Researcher: The target is the uncharacterized protein YwpF from Bacillus subtilis: MKTFKLVDLNVERVDKEEQSIEQFPLIDGLIINKEDGENHWLIEALVQKEHLSFFEQLQNSQSEAKVFVTITKKSNRPAQLTAAVKNIVKLEESIQVLLYGQMVTRKQQGTETILESLVKEGYTGTKLIEAFKQKL

The starting antibody Fv, with each chain numbered sequentially, is: VH: QVQLVQSGAEVKKPGASVKVSCKASGYTFTNKDINWMRQAPGQGLEWMGWIRPKNGETTYADKFQGRVTFTLDTSISTAYMELSRLRSDDTAVYYCARAWRVGSITLLAKWGQGTLVTVSS VL: DVVMTQSPLSLPVTLGQPASISCRSSQSLVDDFTVEALHWYLQKPGQSPQLLIYLGSTRFWGVPDRFSGSGSGTDFTLKISRVEAEDVGVYYCMQGLEEPFTFGQGTKLEIK

This is the structural model for those sequences.
Amino acid sequence: MKTFKLVDLNVERVDKEEQSIEQFPLIDGLIINKEDGENHWLIEALVQKEHLSFFEQLQNSQSEAKVFVTITKKSNRPAQLTAAVKNIVKLEESIQVLLYGQMVTRKQQGTETILESLVKEGYTGTKLIEAFKQKL
Amino acid sequence: QVQLVQSGAEVKKPGASVKVSCKASGYTFTNKDINWMRQAPGQGLEWMGWIRPKNGETTYADKFQGRVTFTLDTSISTAYMELSRLRSDDTAVYYCARAWRVGSITLLAKWGQGTLVTVSS
Amino acid sequence: DVVMTQSPLSLPVTLGQPASISCRSSQSLVDDFTVEALHWYLQKPGQSPQLLIYLGSTRFWGVPDRFSGSGSGTDFTLKISRVEAEDVGVYYCMQGLEEPFTFGQGTKLEIK
Repeated sequence: MKTFKLVDLNVERVDKEEQSIEQFPLIDGLIINKEDGENHWLIEALVQKEHLSFFEQLQNSQSEAKVFVTITKKSNRPAQLTAAVKNIVKLEESIQVLLYGQMVTRKQQGTETILESLVKEGYTGTKLIEAFKQKL
Repeated sequence: QVQLVQSGAEVKKPGASVKVSCKASGYTFTNKDINWMRQAPGQGLEWMGWIRPKNGETTYADKFQGRVTFTLDTSISTAYMELSRLRSDDTAVYYCARAWRVGSITLLAKWGQGTLVTVSS
Repeated sequence: DVVMTQSPLSLPVTLGQPASISCRSSQSLVDDFTVEALHWYLQKPGQSPQLLIYLGSTRFWGVPDRFSGSGSGTDFTLKISRVEAEDVGVYYCMQGLEEPFTFGQGTKLEIK
């Protein structure tokens, strides 16, 4: 597992007809790459208590949301995750929010198209795997 | 529902000033920056700068520095853009827009309807 | 300043056919796994610009899924899978990374 400093957090609001993206000033934050081969990441965010209702609504929806994170330095460009709120710890003047999800990565175009065309040509089983590997 | 309603069209002579208003509704006015753009007839879009309602901080594009001033009246959720020493090439439609920030990235999600300013002799 | 260059500047399209618009920036708008600081707008005749795609590929709420954005580094593309009459207007790309924020020259989409 690799741990990084989380320096900015933006979360899509999912409970309205009109889409919005909310920015949450961090008291402190960490983002953790699980390194589990599934591209799972854990976000720990300490924010002001006034944001409790937003994160409770998101948790209660049981929906994933678009989450944007800035890692290490505020000048770095943000990355996107699809994540859900897993836990909220209420403290005296703050809350600790745990989000869990997957980093959105740009996939090479054409991978799924290659597989689809090979299936249409009648490749199955081991022959499909071998044909796919040759086209990579 | 978020709305930005701008003041009406203006006709000005060279050397005059113009002040365009942008009244916001449907959100907490102090939470989002207001950006200003313009579009000369038949031309593209040009960013002029922004104002932050929370603290009054401003940024002006270098091209407009010294001629443009952004102001606020938070009691009526209204932003203003004033452009001085007008020239004929300042003829354009002027837009306000509410900005979103995602980290260091800015995007302009909701725009006002535009205000035509015509500068003619 | 980051220069945004669109092509084509004029795009006549037959109704129901696909359309593609390119946008190139003078510097990279993305790092490795980060989002793209690139947005697409449509300005319909007589209207203000409306957001279509933000952060490279994310559709704004209410935008039909026949609109898609892609690209990396300095090269970006807006695609319309099947052009409809309501798609007529001028399309702009915009970079939101470095001030002054800058727009492409615009691409005027017309039905043949």

Modeller: All structures and binding changes here are computational predictions rather than observations.

Researcher: What does light-chain F33->L do in CDR-L1?

Modeller: Predicted binding stays about the same. The phenylalanine rests against target A79, whereas leucine only brushes A79 and R106, suggesting that the ring adds little. The starting design remains the template, the best design so far, on which each variant is built.

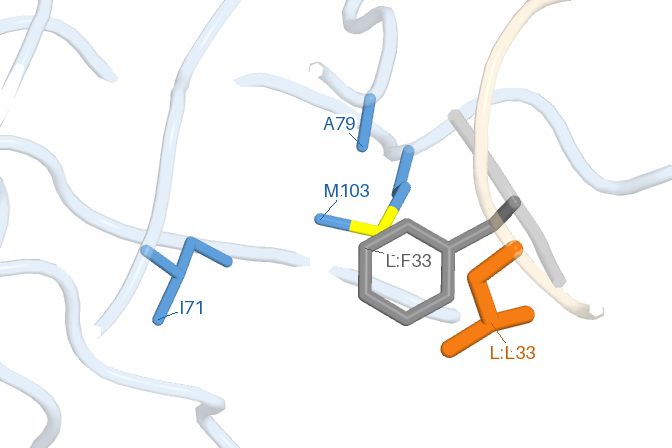
Light-chain F33->L, with the old side chain in gray, the new one in orange and target I71, A79 and M103 in blue. In every panel, a dashed line is a polar contact in that particular model; the description keeps to bonds found in a majority of the models.

Researcher: And light-chain F60->Q, in CDR-L2?

Modeller: Computed binding is essentially unchanged, and so the template stays. The ring only grazes target E18 and Q19, and the polar glutamine makes similarly faint contact with Q19.

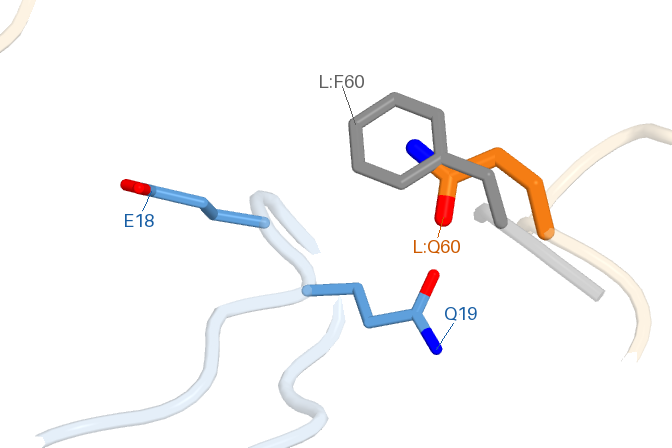
Light-chain F60->Q beside target E18 and Q19.

Researcher: What about light-chain L29->Y, V30->Q and T34->I together in CDR-L1?

Modeller: The variant is expected to bind about as well as the template and is not kept. Tyrosine lies against target R77 and R106 and hydrogen-bonds to R106. However, position 30 loses its backbone hydrogen bond to R77, position 34 loses its own to R106, and light-chain D31 loses its salt bridge with R77. Gains and losses may cancel.

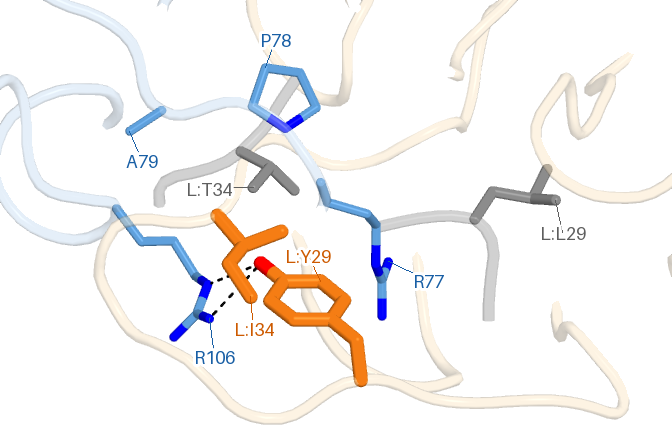
Light-chain T34->I and L29->Y with target R77, P78, A79 and R106.

Researcher: In the same loop, how do light-chain V30->G, V35->L and A37->S fare?

Modeller: Predicted binding holds level, so none is carried forward. Leucine keeps valine's contact with target F68 and its backbone hydrogen bond with P78, while its packing moves from P78 to Q80. Glycine gives up the bond to target R77, and position 37 has no lasting target contact either way.

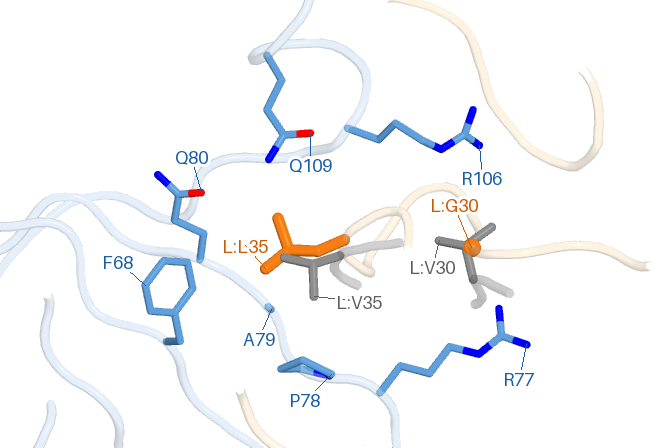
Light-chain V35->L and V30->G near target F68, R77, P78 and Q80.

Researcher: What happens with heavy-chain W100->S in CDR-H3?

Modeller: Computed binding hardly moves, and tryptophan stays. Its broad ring covers target Q19, S20 and I21, while serine scarcely reaches I21. New hydrogen bonds, from heavy-chain G103 to target D8 and light-chain Y54 to target E12, may compensate.

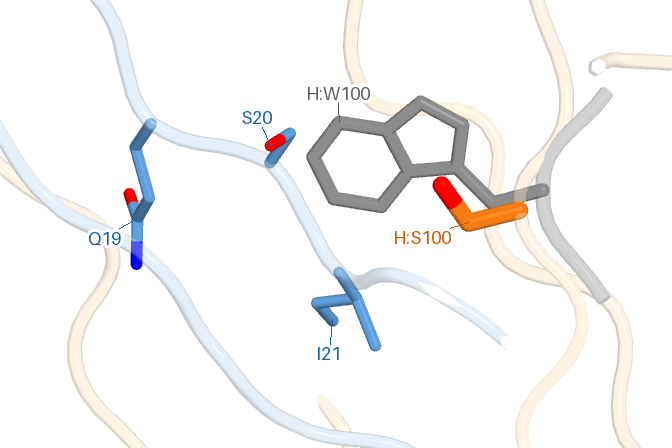
Heavy-chain W100->S beside target Q19, S20 and I21.

Researcher: And heavy-chain S104->I, further along CDR-H3?

Modeller: That substitution is predicted to boost binding. Serine only skims the target loop from K74 to P78, but isoleucine settles against S75 and R77. The larger nonpolar side chain probably fills space along that loop, where even arginine offers a hydrocarbon stretch to lean on. This variant becomes the template.

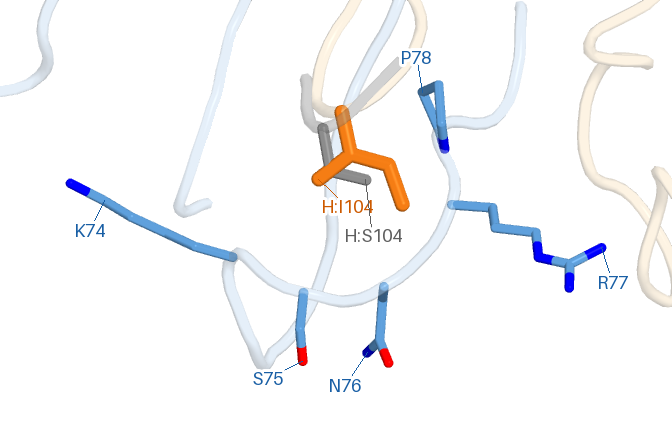
Heavy-chain S104->I with target residues K74 to P78.

Researcher: What does light-chain F60->G do on that template?

Modeller: It leaves predicted binding much as it was and is not adopted. In this template the ring rests on target Q19, a contact glycine mostly gives up. Neighbouring light-chain W61 gains contact with target V14 and D15, though salt bridges to target E18 and R106 are lost elsewhere.

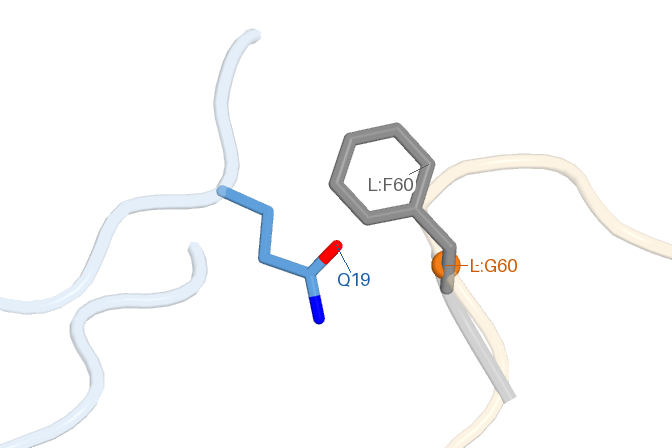
Light-chain F60->G next to target Q19.

Researcher: How about its CDR-L2 neighbour, light-chain W61->A?

Modeller: There is no real change in computed binding, so the template stands. Tryptophan spreads along target K16 to Q19. Alanine reaches only Q19 but retains the backbone hydrogen bond to it, which may matter more than the ring.

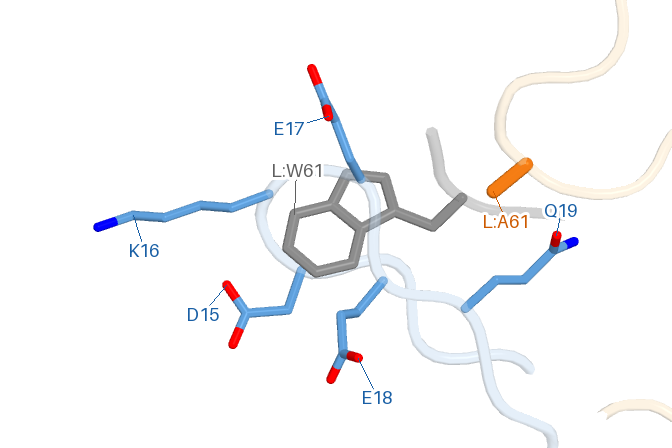
Light-chain W61->A alongside target residues D15 to Q19.

Researcher: What comes of heavy-chain I104->S and I105->T with light-chain E36->A?

Modeller: Predicted binding is weaker, and the variant is dropped. The small polar CDR-H3 residues lose the isoleucines' close fit against target S75, R77 and P78. Alanine removes a CDR-L1 salt bridge with target R106, and the binder shifts on the target. Reversing the favorable substitution at 104 probably contributes, but the shares cannot be separated.

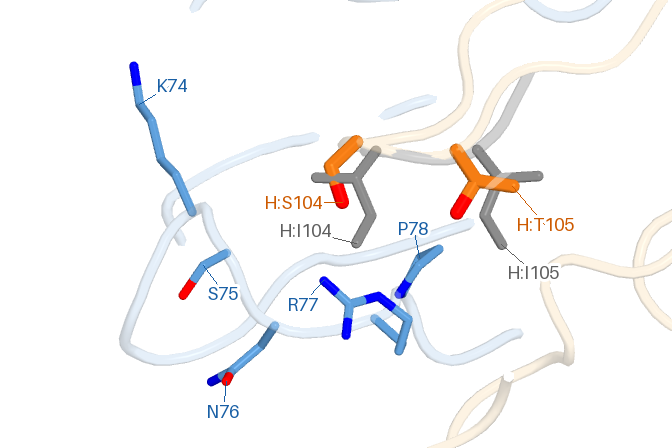
Heavy-chain I104->S and I105->T with target residues K74 to P78.

Researcher: What about heavy-chain R101->K with light-chain T58->N and F60->G?

Modeller: Computed binding goes up, and all three enter the template. In CDR-L2, threonine simply touches target K66, whereas asparagine's amide hydrogen-bonds to K66 and Q80. In CDR-H3, lysine keeps arginine's backbone bond to target N10. Glycine loosens the contact with target Q19 and makes little difference alone. The asparagine's bonds are a plausible explanation, although this variant does not isolate them.

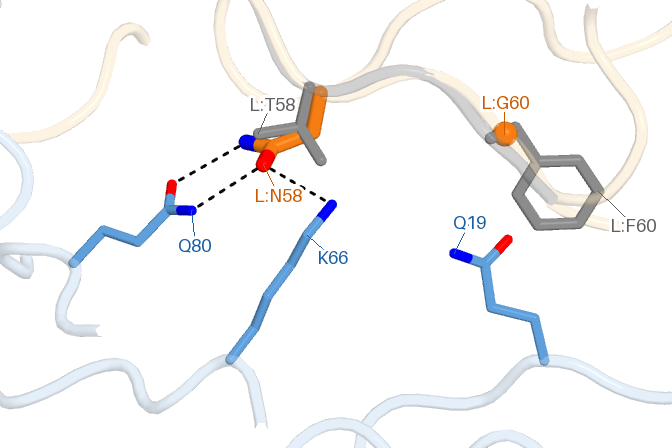
Light-chain T58->N and F60->G near target Q19, K66 and Q80, with the old binder laid onto the new pose.

Researcher: And heavy-chain L107->I in CDR-H3?

Modeller: This variant is expected to be a stronger binder and becomes the template. Leucine has no persistent target contact and isoleucine only grazes target I21, so direct contact explains little. The backbone of heavy-chain G103 gains a hydrogen bond to target D8, hinting that the different branching helps position the loop.

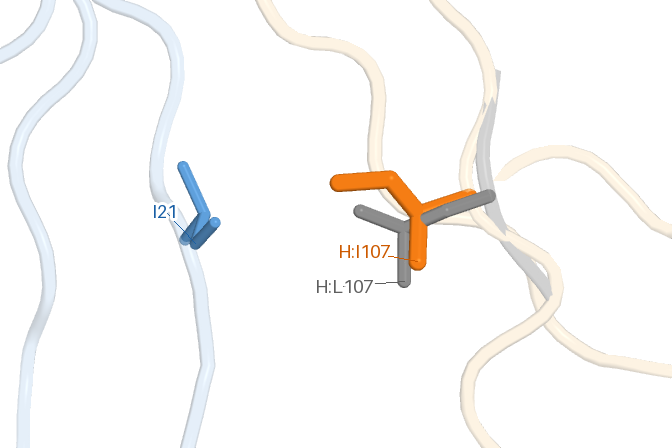
Heavy-chain L107->I near target I21.

Researcher: What is the effect of heavy-chain I105->V?

Modeller: Predicted binding is about equal, and isoleucine stays. Both branched, nonpolar side chains sit against the ring of target P78, so the extra carbon appears dispensable.

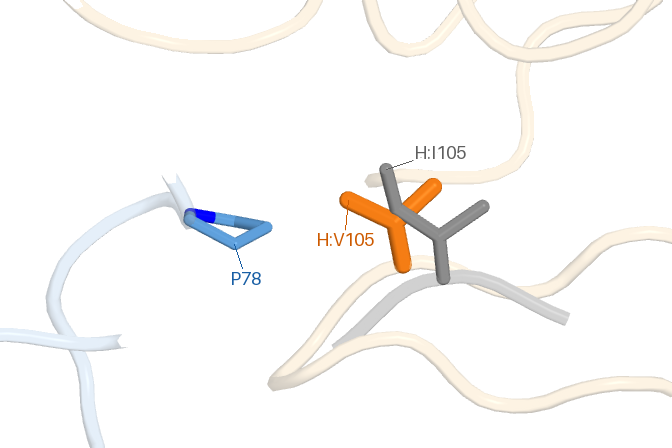
Heavy-chain I105->V beside target P78.

Researcher: How do light-chain F33->N, E36->A and N58->D fare together?

Modeller: Computed binding holds steady, and the template is retained. Aspartate trades asparagine's hydrogen bonds to target K66 and Q80 for a salt bridge with K66, perhaps an even exchange. Light-chain F33 and E36 only brush target A79 and R106, respectively, in this template, so there seems little to lose.

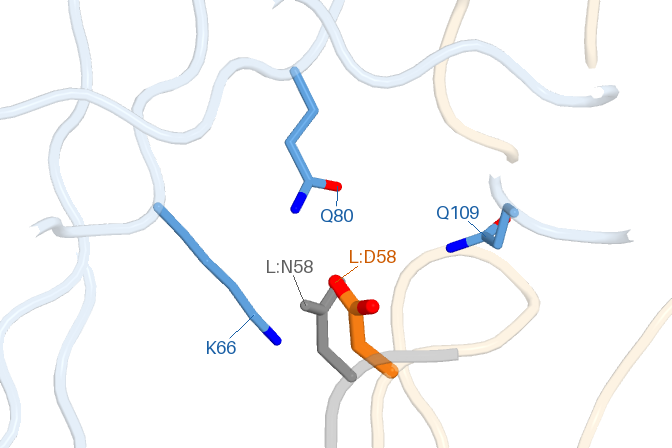
Light-chain N58->D with target K66, Q80 and Q109.

Researcher: What about light-chain T34->S?

Modeller: It is predicted to make little difference to binding and is not kept. Serine still lies against target R77 but, lacking threonine's methyl group, no longer against P78. That contact appears to be minor.

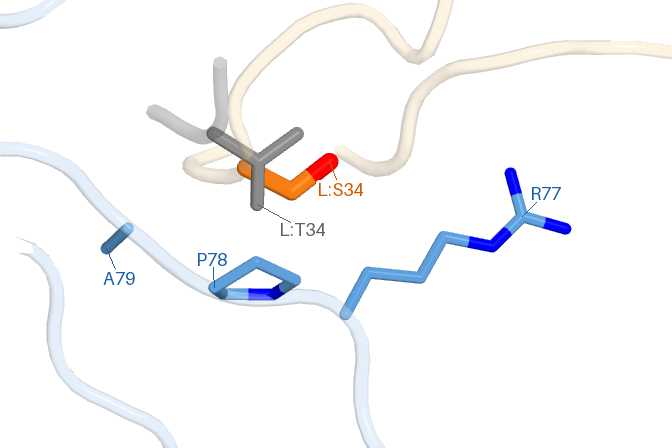
Light-chain T34->S beside target R77, P78 and A79.

Researcher: And light-chain F33->V?

Modeller: Expected binding is much the same, leaving the template as it is. Either side chain only skims target A79. Elsewhere, light-chain D31 loses its salt bridge with target R77 while light-chain D32 gains one with target K135.

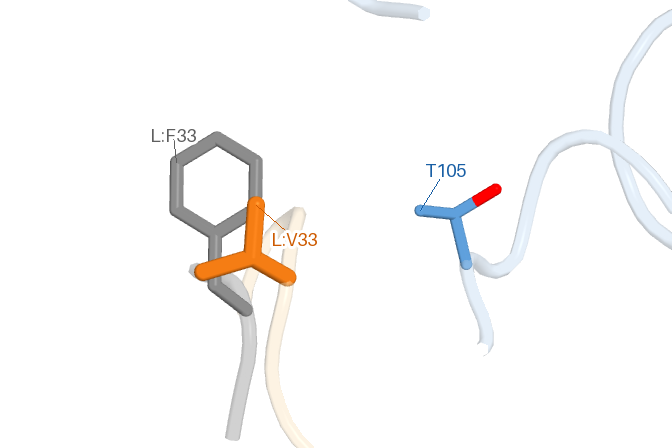
Light-chain F33->V near target T105.

Researcher: What if light-chain F33->V comes with heavy-chain W100->L and K101->H?

Modeller: Computed binding goes down, so the variant is set aside. Leucine keeps tryptophan's contact with target I21 but not Q19 or S20. Histidine loses lysine's backbone bond to target N10 and its close contact with Q23, and the salt bridge from heavy-chain K32 to target E22 also goes. Since F33->V alone is neutral, as is serine at 100 on an earlier template, suspicion falls on histidine or the combination.

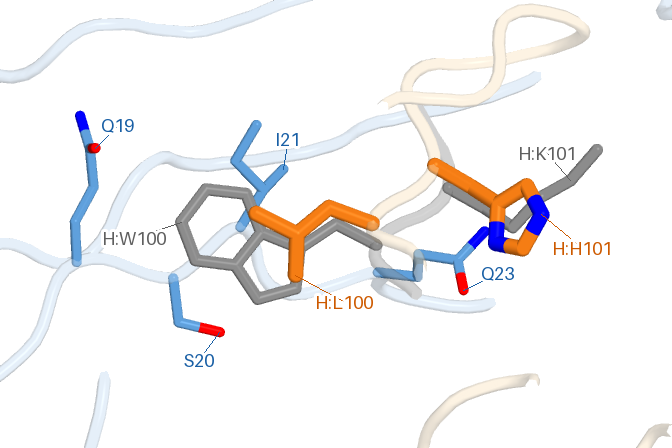
Heavy-chain W100->L and K101->H with target Q19, S20, I21 and Q23.

Researcher: How about heavy-chain I34->M and I104->G with light-chain T34->D?

Modeller: Predicted binding is far weaker, and none is kept. Glycine removes the packing against target S75 and R77 and may make CDR-H3 floppier. Aspartate still touches target R77 but loses P78, and light-chain S28 and V30 lose their backbone bonds to R77. Heavy-chain position 34, in CDR-H1, makes no lasting target contact before or after. The loss at 104 fits the earlier variants, though the other substitutions may contribute.

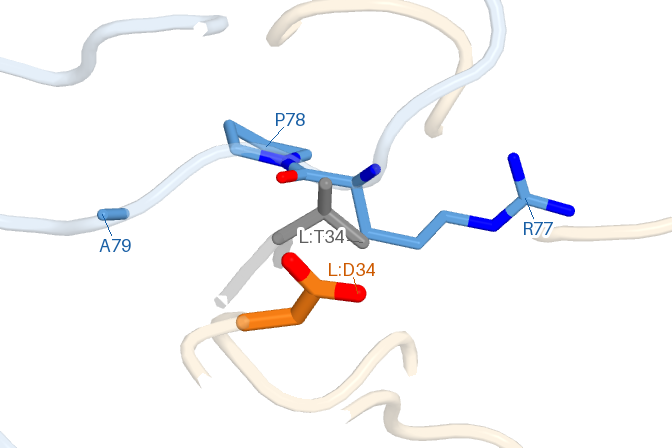
Light-chain T34->D beside target R77, P78 and A79.

Researcher: What does heavy-chain G103->M do in CDR-H3?

Modeller: It is predicted to diminish binding sharply, so glycine stays. The glycine backbone hydrogen-bonds to D8 and N10 on a target strand. Methionine keeps the D8 bond and adds contact with target D8, T70 and K74, but loses the N10 bond. Its bulk probably keeps the loop from lying as it does with glycine.

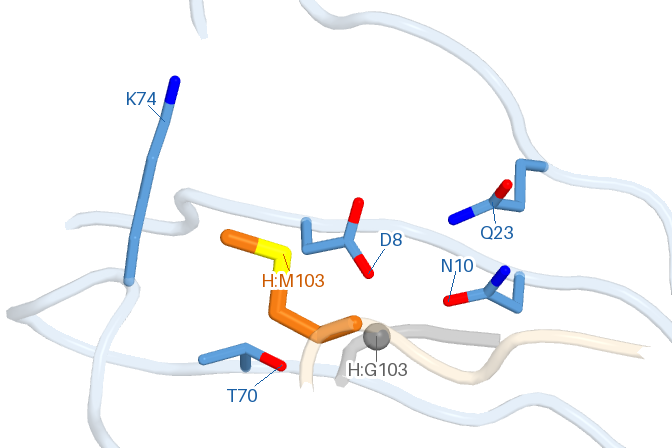
Heavy-chain G103->M among target D8, N10, Q23, T70 and K74.

Researcher: Which design is best overall?

Modeller: It is the template carrying heavy-chain R101->K, S104->I and L107->I with light-chain T58->N and F60->G. Its predicted binding is far stronger than the starting design's, and its interface is modelled with confidence.

Its sequence is: VH: QVQLVQSGAEVKKPGASVKVSCKASGYTFTNKDINWMRQAPGQGLEWMGWIRPKNGETTYADKFQGRVTFTLDTSISTAYMELSRLRSDDTAVYYCARAWKVGIITILAKWGQGTLVTVSS VL: DVVMTQSPLSLPVTLGQPASISCRSSQSLVDDFTVEALHWYLQKPGQSPQLLIYLGSNRGWGVPDRFSGSGSGTDFTLKISRVEAEDVGVYYCMQGLEEPFTFGQGTKLEIK

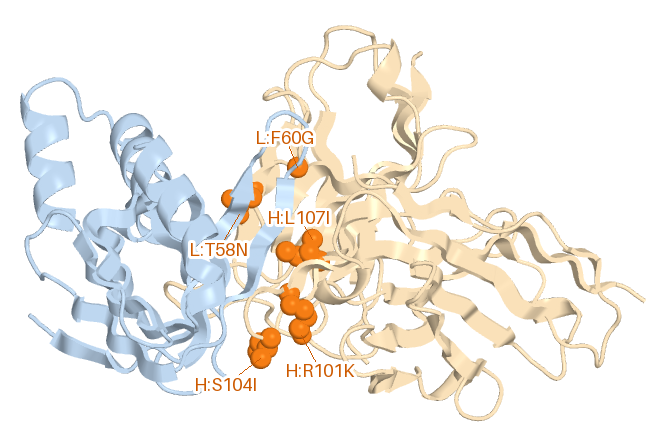
The whole final complex, with the target in pale blue, the binder in pale orange and side chains that differ from the start as orange spheres.

Researcher: So what does this target want from a binder?

Modeller: The predictions favor a closely fitted CDR-H3. On the heavy chain, that means glycine at 103 for backbone bonds to target D8 and N10, lysine or arginine at 101, and isoleucine at 104 against target S75 and R77. Isoleucine is also preferred to leucine at 107. Heavy-chain V102 covers nonpolar target I21, F68 and P78, with isoleucine or valine at 105 also meeting P78.

On the light chain, the favored design holds target R77 through CDR-L1 backbone bonds and D31, and sets V35 against target F68 and P78. Asparagine, or apparently aspartate, at light-chain 58 gives target K66 a polar partner. The rings at light-chain 33, 60 and 61 and heavy-chain 100 look individually replaceable.

The predictions argue against bulk at heavy-chain 103, against serine or glycine at 104 and, less certainly, against pairing leucine at 100 with histidine at 101.